User: How can a nanobody grip a site where hydrophobic side chains lie among exposed backbone groups and polar loops? The target is WD repeat-containing protein 47-like from Archosauria, possibly a single domain.

Target: MFFLLGSAVASVAVDPSGRLLATGQEDSSCMLYDIRGGRMVQSYHPHSSDVRSVRFSPGAHYLLTGSYDMKIKVTDLQGDLTKQLPIMVIGEHKDKVIQCRWHTQDLSFLSSSADRTVTLWTYNG

Starting nanobody: QVQLAETGGGLVQPGGARTLSCAASESIVGKFPMGWYRQAPGKPRELVAEISSRGSTFYGDSLKGRFTISRDNAANTVNLQMNNLAPEDTALYYCNALRFTDRGAYNYWGQGTQVTVSS

Predicted starting complex, target first:
């Protein structure tokens, strides 16, 4: 048994190593859970509306989130997970973000939206 | 504009070792996540190693602890030490840096350096 969250859980992900679980909730929050320690690490609010998609990067250094607030954000997981986490807006659609995903082979990422688009957010510099 | 230049490739015997170096044209080592990728002919590009802006490392599954990524902030370089090389390690090796922005992310890639492990 894990635990009961106080808001509807719209998405869940486990990092590839099996150390962390993340959820996204309809109250705009995300939760990080330490699977091996059996403890919630923290809950934080990266968005201002439903968090519909959460995904770990391959090395679990980052959590990609997509929200009905039309934004795609990245949370930096490389520091102390019990402290305030750095969060960065990395994209915005013209309507609700439905899903976001990392590419399996690099740090490219993409998203789908109610604005009827699929967008690749990684560009050559 | 960030430019990345890889050095250290070449022909190596099985069981051998090699250090690849990636020099950046701007002071970005320690500021952006950086890494090494490789692509063998006819295969998709794969992650070899990543080093975060804070120094945390991650390695691709197939490497079995034979490779080590490190950085030298003073030299503005990211290095890949490769040990016990085998023919399956033959590939074009690319350095990468990723800059997150409020409009997406920008990948910076070097031109690559070829490592060839003779059979």
């Amino acid at each position: 048994m894990f635990f009961l969250l106080g808001s509807a859980v719209a998405s869940v992900a486990v990092d590839p190593s099996g150390r962390l679980l993340a959820t996204g909730q309809e109250d705009s929050s995300c939760m990080l859970y330490d699977i091996r320690g059996g403890r919630m690490v923290q809950s934080y609010h990266p968005h201002s509306s439903d968090v519909r998609s959460v995904r770990f990067s391959p090395g679990a250094h980052y959590l990609l989130t997509g929200s009905y607030d039309m934004k795609i954000k990245v949370t930096d997981l490389q520091g102390d997970l019990t402290k305030q986490l750095p969060i960065m807006v990395i994209g915005e659609h013209k309507d609700k973000v439905i899903q976001c995903r990392w590419h399996t082979q690099d740090l490219s990422f993409l998203s789908s939206s109610a604005d009827r688009t699929v967008t690749l957010w990684t560009y050559n510099g | 504009q960030v430019q990345l230049a890889e050095t250290g490739g070449g022909l190596v015997q099985p069981g051998g070792a090699r250090t690849l170096s990636c020099a950046a044209s701007e002071s970005i080592v320690g500021k952006f996540p950086m890494g090494w990728y490789r692509q063998a002919p006819g295969k998709p590009r794969e992650l070899v190693a990543e080093i975060s802006s804070r120094g945390s490392t991650f390695y691709g599954d197939s490497l079995k602890g034979r490779f080590t990524i490190s950085r030298d902030n003073a030299a503005n370089t990211v290095n890949l030490q490769m040990n016990n090389l085998a023919p399956e390690d033959t590939a074009l090796y690319y350095c990468n840096a990723l800059r997150f922005t409020d409009r997406g992310a920008y990948n910076y890639w070097g031109q690559g350096t070829q490592v060839t492990v003779s059979s």

Advisor: It must cover the greasy surface while satisfying the polar groups it buries. All structures and binding effects here are computed, not measured. Numbering is sequential along each chain, without an antibody scheme.

User: Should I expect p.Pro33Val + p.Phe100Tyr + p.Thr101Ile in the nanobody to boost binding?

Advisor: Yes, a boost is predicted, making this mutant the current lead. In CDR1, Val33 keeps proline's contact with target Tyr62 and adds His61 and Gln78. In CDR3, Tyr100 still meets target Tyr62, Val74, Ile90 and Trp102, loses Met88, and hydrogen-bonds to the Leu107 backbone. Ile101, like threonine, only grazes the target. No single substitution can take the credit.

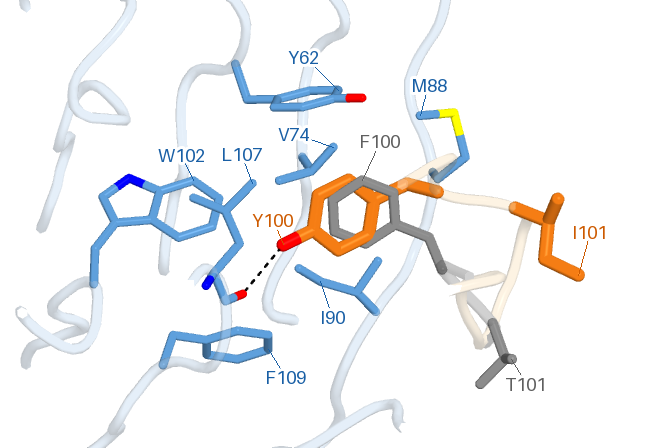
Substitutions p.Phe100Tyr + p.Thr101Ile, old side chains gray and new orange, near target Tyr62, Met88 and Leu107 in blue. Throughout, dashed lines are the polar contacts of just the one model drawn; the text follows the consensus of the predictions, so the two can differ.

User: In what direction, if any, would p.Leu98Met move binding?

Advisor: Downward, by prediction. Leu98 in CDR3 rests against target Leu107, and methionine also reaches Tyr62. The added contact leaves the decline unexplained.

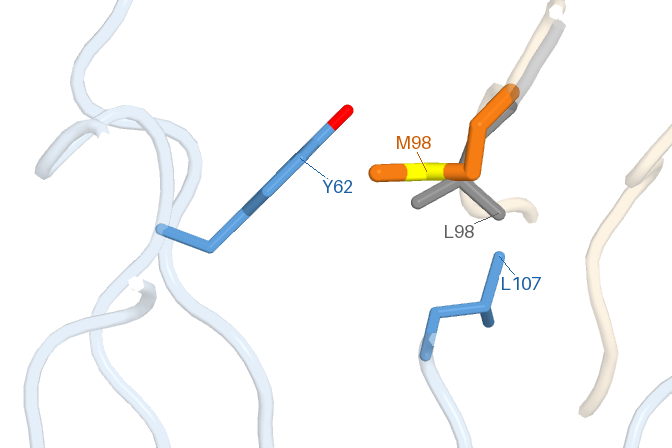
Substitution p.Leu98Met beside target Tyr62 and Leu107.

User: Is p.Ser52Thr + p.Tyr108His a stronger or weaker binder than the current lead?

Advisor: Much weaker, as modelled. Ser52 in CDR2 touches target His61 and Gln78, while Tyr108 in CDR3 covers target Gly125. The mutant cannot be placed reliably, so the cause stays open.

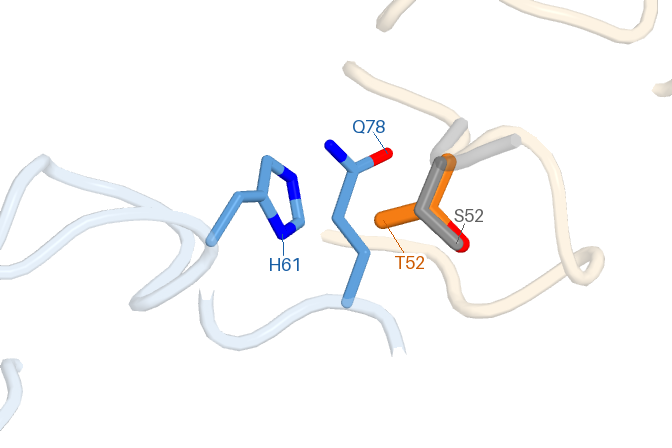
Substitution p.Ser52Thr beside target His61 and Gln78.

User: Rank p.Glu50Tyr against the current lead: which binds more strongly?

Advisor: The current lead is predicted to. Glu50 in CDR2 hydrogen-bonds to target His61 and the Gly59 backbone. Tyrosine keeps the backbone bond and spreads onto target Pro58 and Leu107, but loses the His61 bond, which may matter more than extra packing.

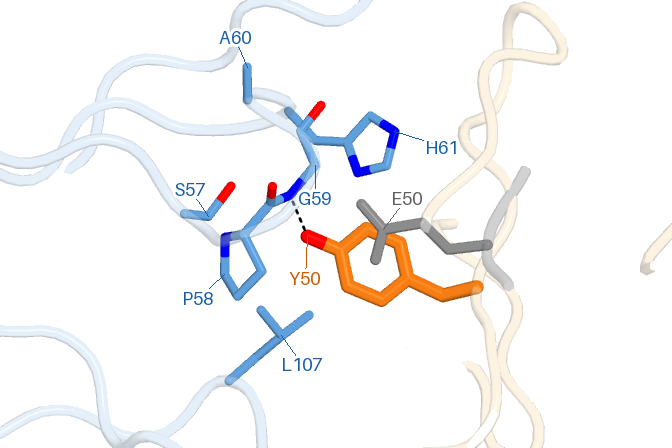
Substitution p.Glu50Tyr among target Pro58, Gly59, His61 and Leu107.

User: Does p.Leu98Thr + p.Asp102Ile weaken or strengthen binding?

Advisor: It sharply weakens predicted binding. In the current lead, Leu98 contacts target Leu107, and Asp102 in CDR3 hydrogen-bonds to the target's Val89 backbone. Isoleucine's side chain cannot make that bond, but no dependable structure shows what happens.

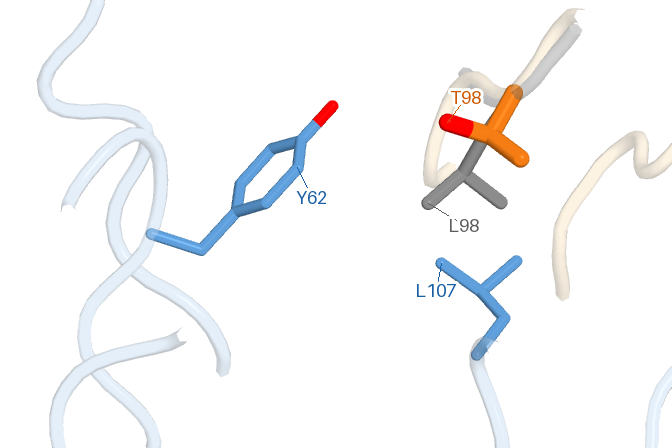
Substitution p.Leu98Thr near target Tyr62 and Leu107.

User: If p.Glu50Tyr + p.Arg103Trp were made, would binding suffer?

Advisor: Yes, it is expected to suffer. Tyr50 again forfeits the bond to target His61. In CDR3, Trp103 keeps arginine's backbone pairing with target Val89 but trades the Glu92 salt bridge for packing. Tyr50 alone also fares worse, so tryptophan's share is unclear.

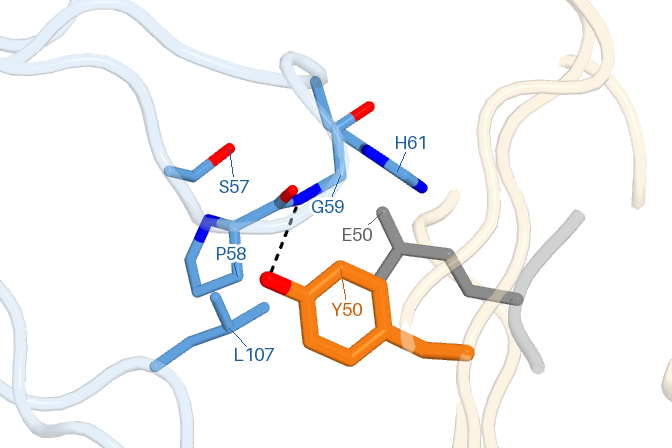
Substitution p.Glu50Tyr near target Pro58, Gly59 and His61.

User: Should I expect p.Ser53Gln to boost binding?

Advisor: No, expect a decline. Ser53 in CDR2 hydrogen-bonds to target Gln78 through both backbone and side chain. Glutamine lies against that residue with only the backbone bond, suggesting that the short hydroxyl fits better.

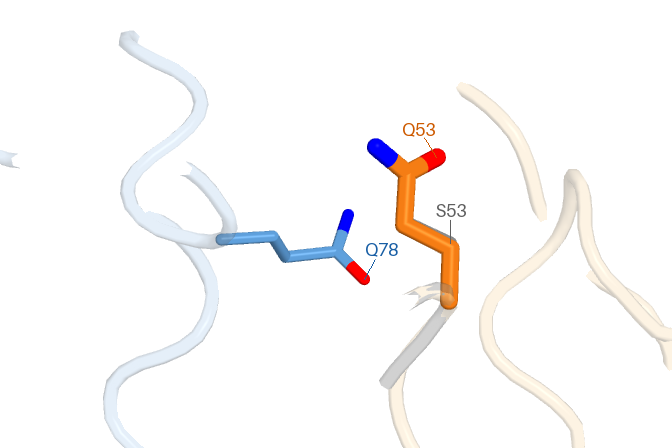
Substitution p.Ser53Gln beside target Gln78.

User: Which way, if any, would p.Phe58Tyr move binding?

Advisor: Predicted binding stays about level. Either ring at this CDR2 position covers target Pro58 and Gly59, and the hydroxyl adds no bond to the target. The current lead stands.

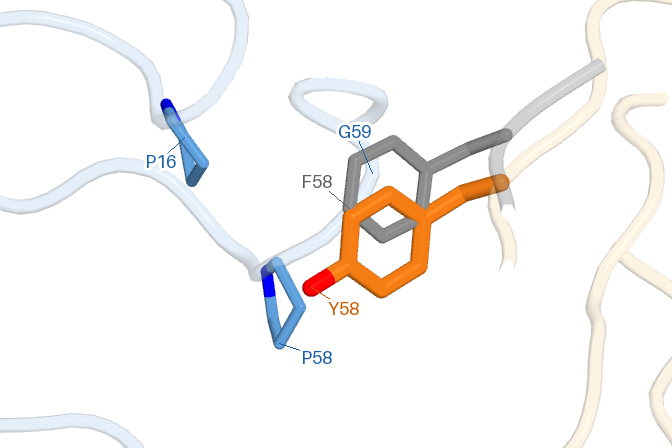
Substitution p.Phe58Tyr near target Pro16, Pro58 and Gly59.

User: Is p.Ser52Thr + p.Tyr100Lys + p.Asp102Trp stronger or weaker than the current lead?

Advisor: Far weaker, by prediction, with no trustworthy bound arrangement. The replaced residues contact, respectively, the target's His61 and Gln78, its hydrophobic patch around Val74, and its Val89 backbone. Burying lysine's charge in that patch could be costly, but the three effects cannot be separated.

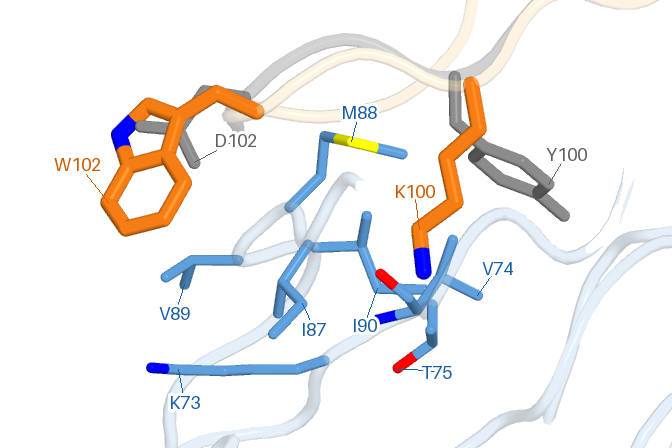
Substitutions p.Tyr100Lys + p.Asp102Trp, overlaid on the current lead's pose, near target Val74, Val89 and Ile90.

User: How does p.Tyr100Val + p.Arg103Asn + p.Asn107Ser rank against the current lead?

Advisor: They look equivalent in the predictions, so nothing carries forward. Val100 retains target Tyr62 and Val74 and gains Met88, but loses Ile90 and Trp102. Asn103 keeps the backbone pairing with target Val89 without the Glu92 salt bridge. Ser107, also in CDR3, bonds to target Asn124 instead of Tyr123 and Gly125. Gains may offset losses.

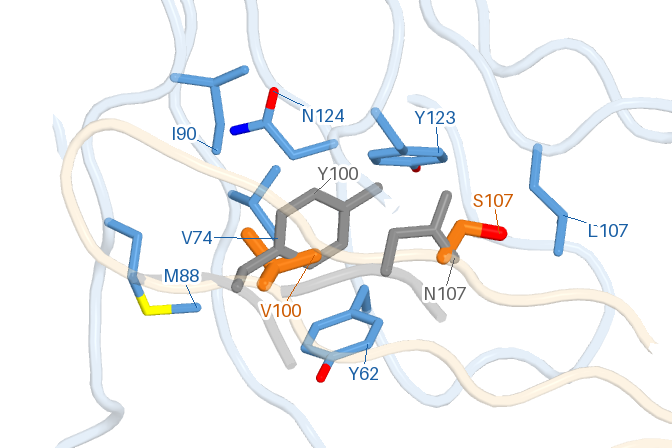
Substitutions p.Tyr100Val + p.Asn107Ser near target Tyr62, Val74 and Asn124.

User: Does p.Tyr100Phe weaken or strengthen binding?

Advisor: Neither; modelled binding is steady, and Tyr100 stays. Phenylalanine covers the same patch and adds target Tyr123, without the bond to the Leu107 backbone. The hydroxyl seems dispensable, so the first mutant's gain probably comes from Val33, Ile101 or both.

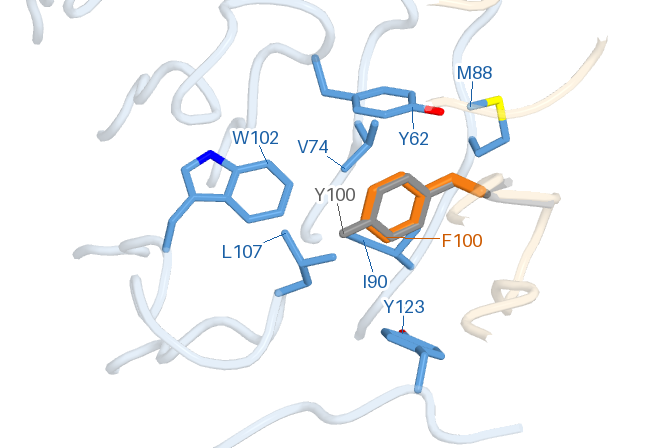
Substitution p.Tyr100Phe among target Tyr62, Trp102 and Tyr123.

User: Would binding suffer with p.Ser56Arg + p.Phe58Tyr?

Advisor: No, it is predicted to improve, and this becomes the current lead. Ser56 in CDR2 only brushes target His61, whereas arginine lies against target Arg19. Tyr58 keeps the old ring's contacts. Since Tyr58 alone is neutral, Arg56 probably drives the gain, by itself or in combination. The contacts do not fully explain it, because neighbouring positive charges ordinarily repel.

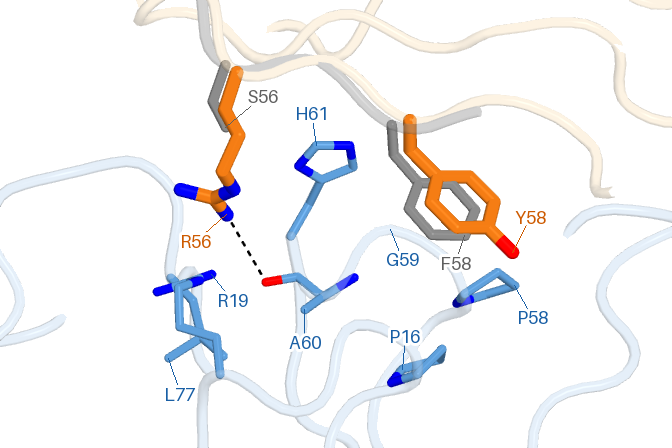
Substitutions p.Ser56Arg + p.Phe58Tyr near target Arg19, Pro58 and His61.

User: In what direction, if any, would p.Arg54Ser move binding?

Advisor: Downward, as computed. Arg54 in CDR2 leans on target Gly79, while serine instead hydrogen-bonds to the Gln78 backbone. Contacts with target Asn124 and Leu107 also disappear elsewhere, so the new bond may not repay the lost packing.

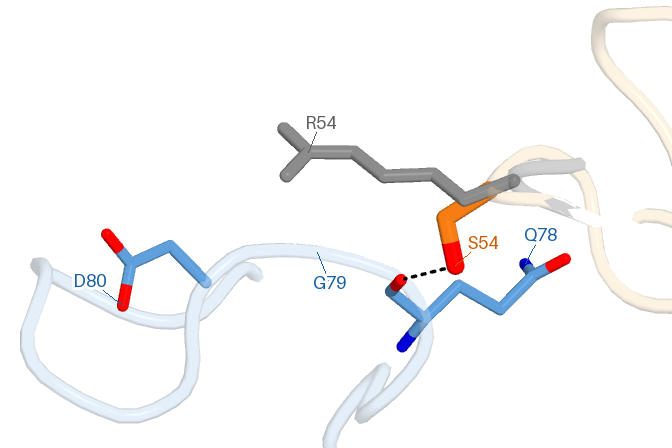
Substitution p.Arg54Ser beside target Gln78, Gly79 and Asp80.

User: Is p.Glu50Asn a stronger or weaker binder than the current lead?

Advisor: Stronger, by prediction, and it takes over as the current lead. Both side chains hydrogen-bond to target His61, so the contacts offer no clear reason. Perhaps a neutral amide makes that bond at a lower cost in shedding water than a carboxylate.

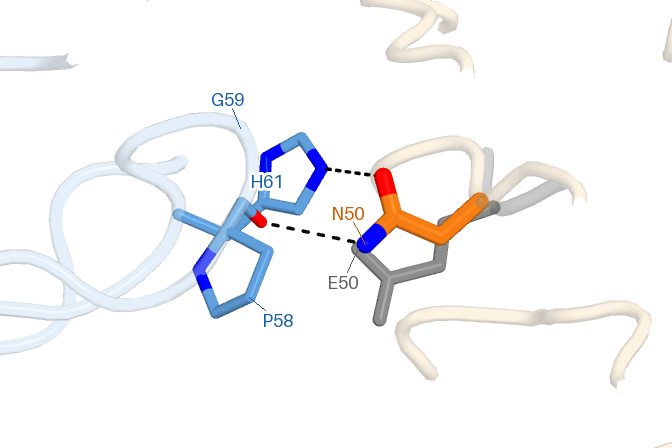
Substitution p.Glu50Asn near target Pro58, Gly59 and His61.

User: Which binds more strongly, p.Ser53Arg + p.Tyr100Asn or the current lead?

Advisor: The current lead, by a wide predicted margin. The mutant removes both the hydroxyl bonded to target Gln78 and the ring against target Tyr62, Val74 and Trp102. Either loss could matter, but its placement is too uncertain to tell.

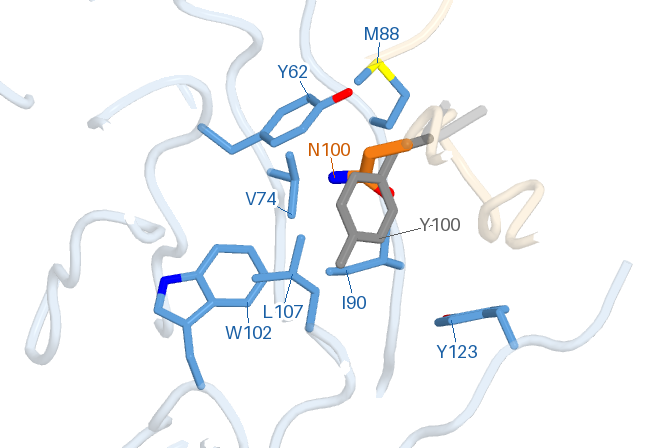
Substitution p.Tyr100Asn, overlaid on the current lead's pose, near target Tyr62, Val74 and Trp102.

User: Does p.Asn50Ile + p.Asp102Val weaken or strengthen binding?

Advisor: It greatly weakens modelled binding. Ile50 touches target Pro58 and His61 but lacks asparagine's hydrogen bond. Val102 bonds to the target's Val89 backbone through its own backbone, where aspartate uses its side chain. Losing these polar side chains plausibly outweighs new bonds elsewhere, including a salt bridge from framework Arg45 to target Asp106.

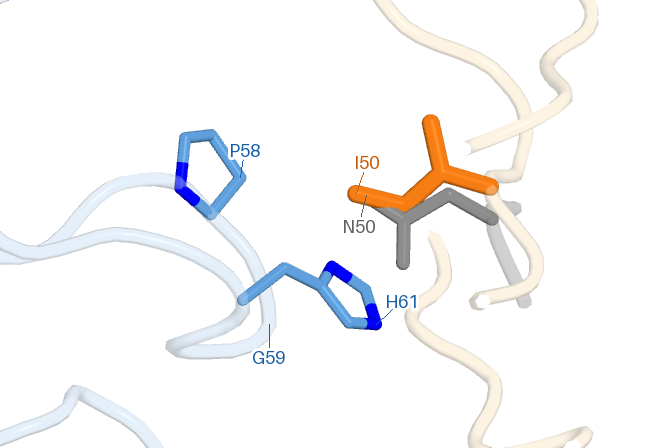
Substitution p.Asn50Ile beside target Pro58, Gly59 and His61.

User: If p.Leu98Ser were made, would binding suffer?

Advisor: Yes, a loss is predicted. Serine still touches target Leu107 but offers much less hydrophobic surface. As methionine also falls short, leucine's branched shape may matter along with its greasiness.

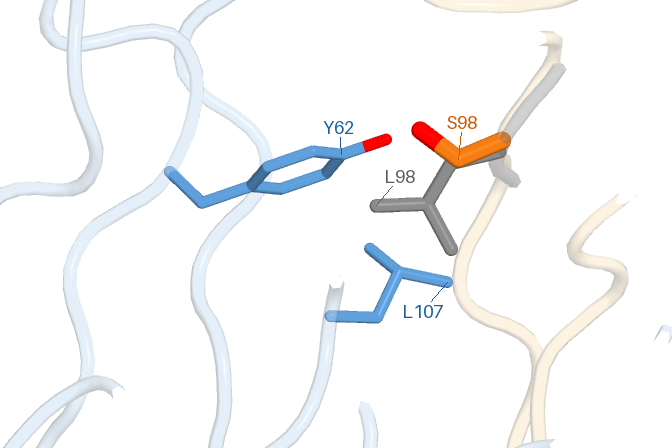
Substitution p.Leu98Ser near target Tyr62 and Leu107.

User: Should I expect p.Val33Lys + p.Ser53Leu + p.Ile101Phe to boost binding?

Advisor: No, expect a steep decline. Lysine brings charge where valine nestles against target His61, Tyr62 and Gln78. Leucine removes serine's bonding hydroxyl, and phenylalanine adds bulk near target Met88. Without a credible model of the complex, these remain possible causes.

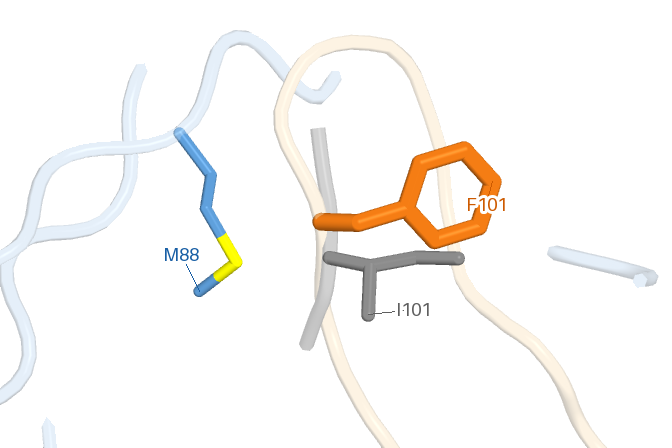
Substitution p.Ile101Phe beside target Met88.

User: Which design comes out best overall?

Advisor: The one carrying p.Pro33Val + p.Glu50Asn + p.Ser56Arg + p.Phe58Tyr + p.Phe100Tyr + p.Thr101Ile. It is predicted to bind far better than the start, with a confidently modelled interface.

Final nanobody: QVQLAETGGGLVQPGGARTLSCAASESIVGKFVMGWYRQAPGKPRELVANISSRGRTYYGDSLKGRFTISRDNAANTVNLQMNNLAPEDTALYYCNALRYIDRGAYNYWGQGTQVTVSS

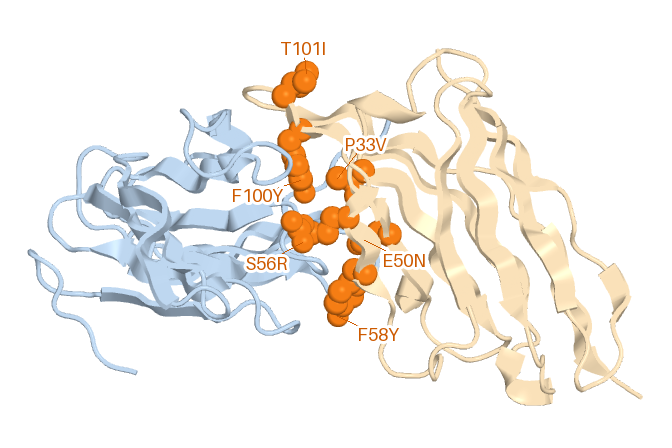
The whole final complex, target pale blue and nanobody pale orange, with side chains that differ from the start as orange spheres.

User: What does this target want from a binder?

Advisor: Around target His61 and Gln78, the predictions favor compact binder residues: Val33 for packing, and Asn50 and Ser53 for hydrogen bonds. Nearby, they favor arginine at binder positions 54 and 56, and accept phenylalanine or tyrosine at 58.

In CDR3, they favor Leu98 against target Leu107 and a hydrophobic residue at 100 against target Tyr62 and Val74. Phenylalanine and tyrosine both serve there, as does valine in one combination. Binder positions 103 and 107 pair with the target's backbone and tolerate some change. Asp102 looks worth keeping: every mutant replacing it fares far worse, although none changes it alone.

The predictions disfavor tyrosine at 50, longer side chains at 53, serine at 54 and the tested replacements for Leu98. Less certainly, since they appear only in combinations, they disfavor lysine at 33, threonine at 52, and lysine or asparagine at 100. Extra contacts alone do not ensure better predicted binding, especially when they displace a side-chain hydrogen bond.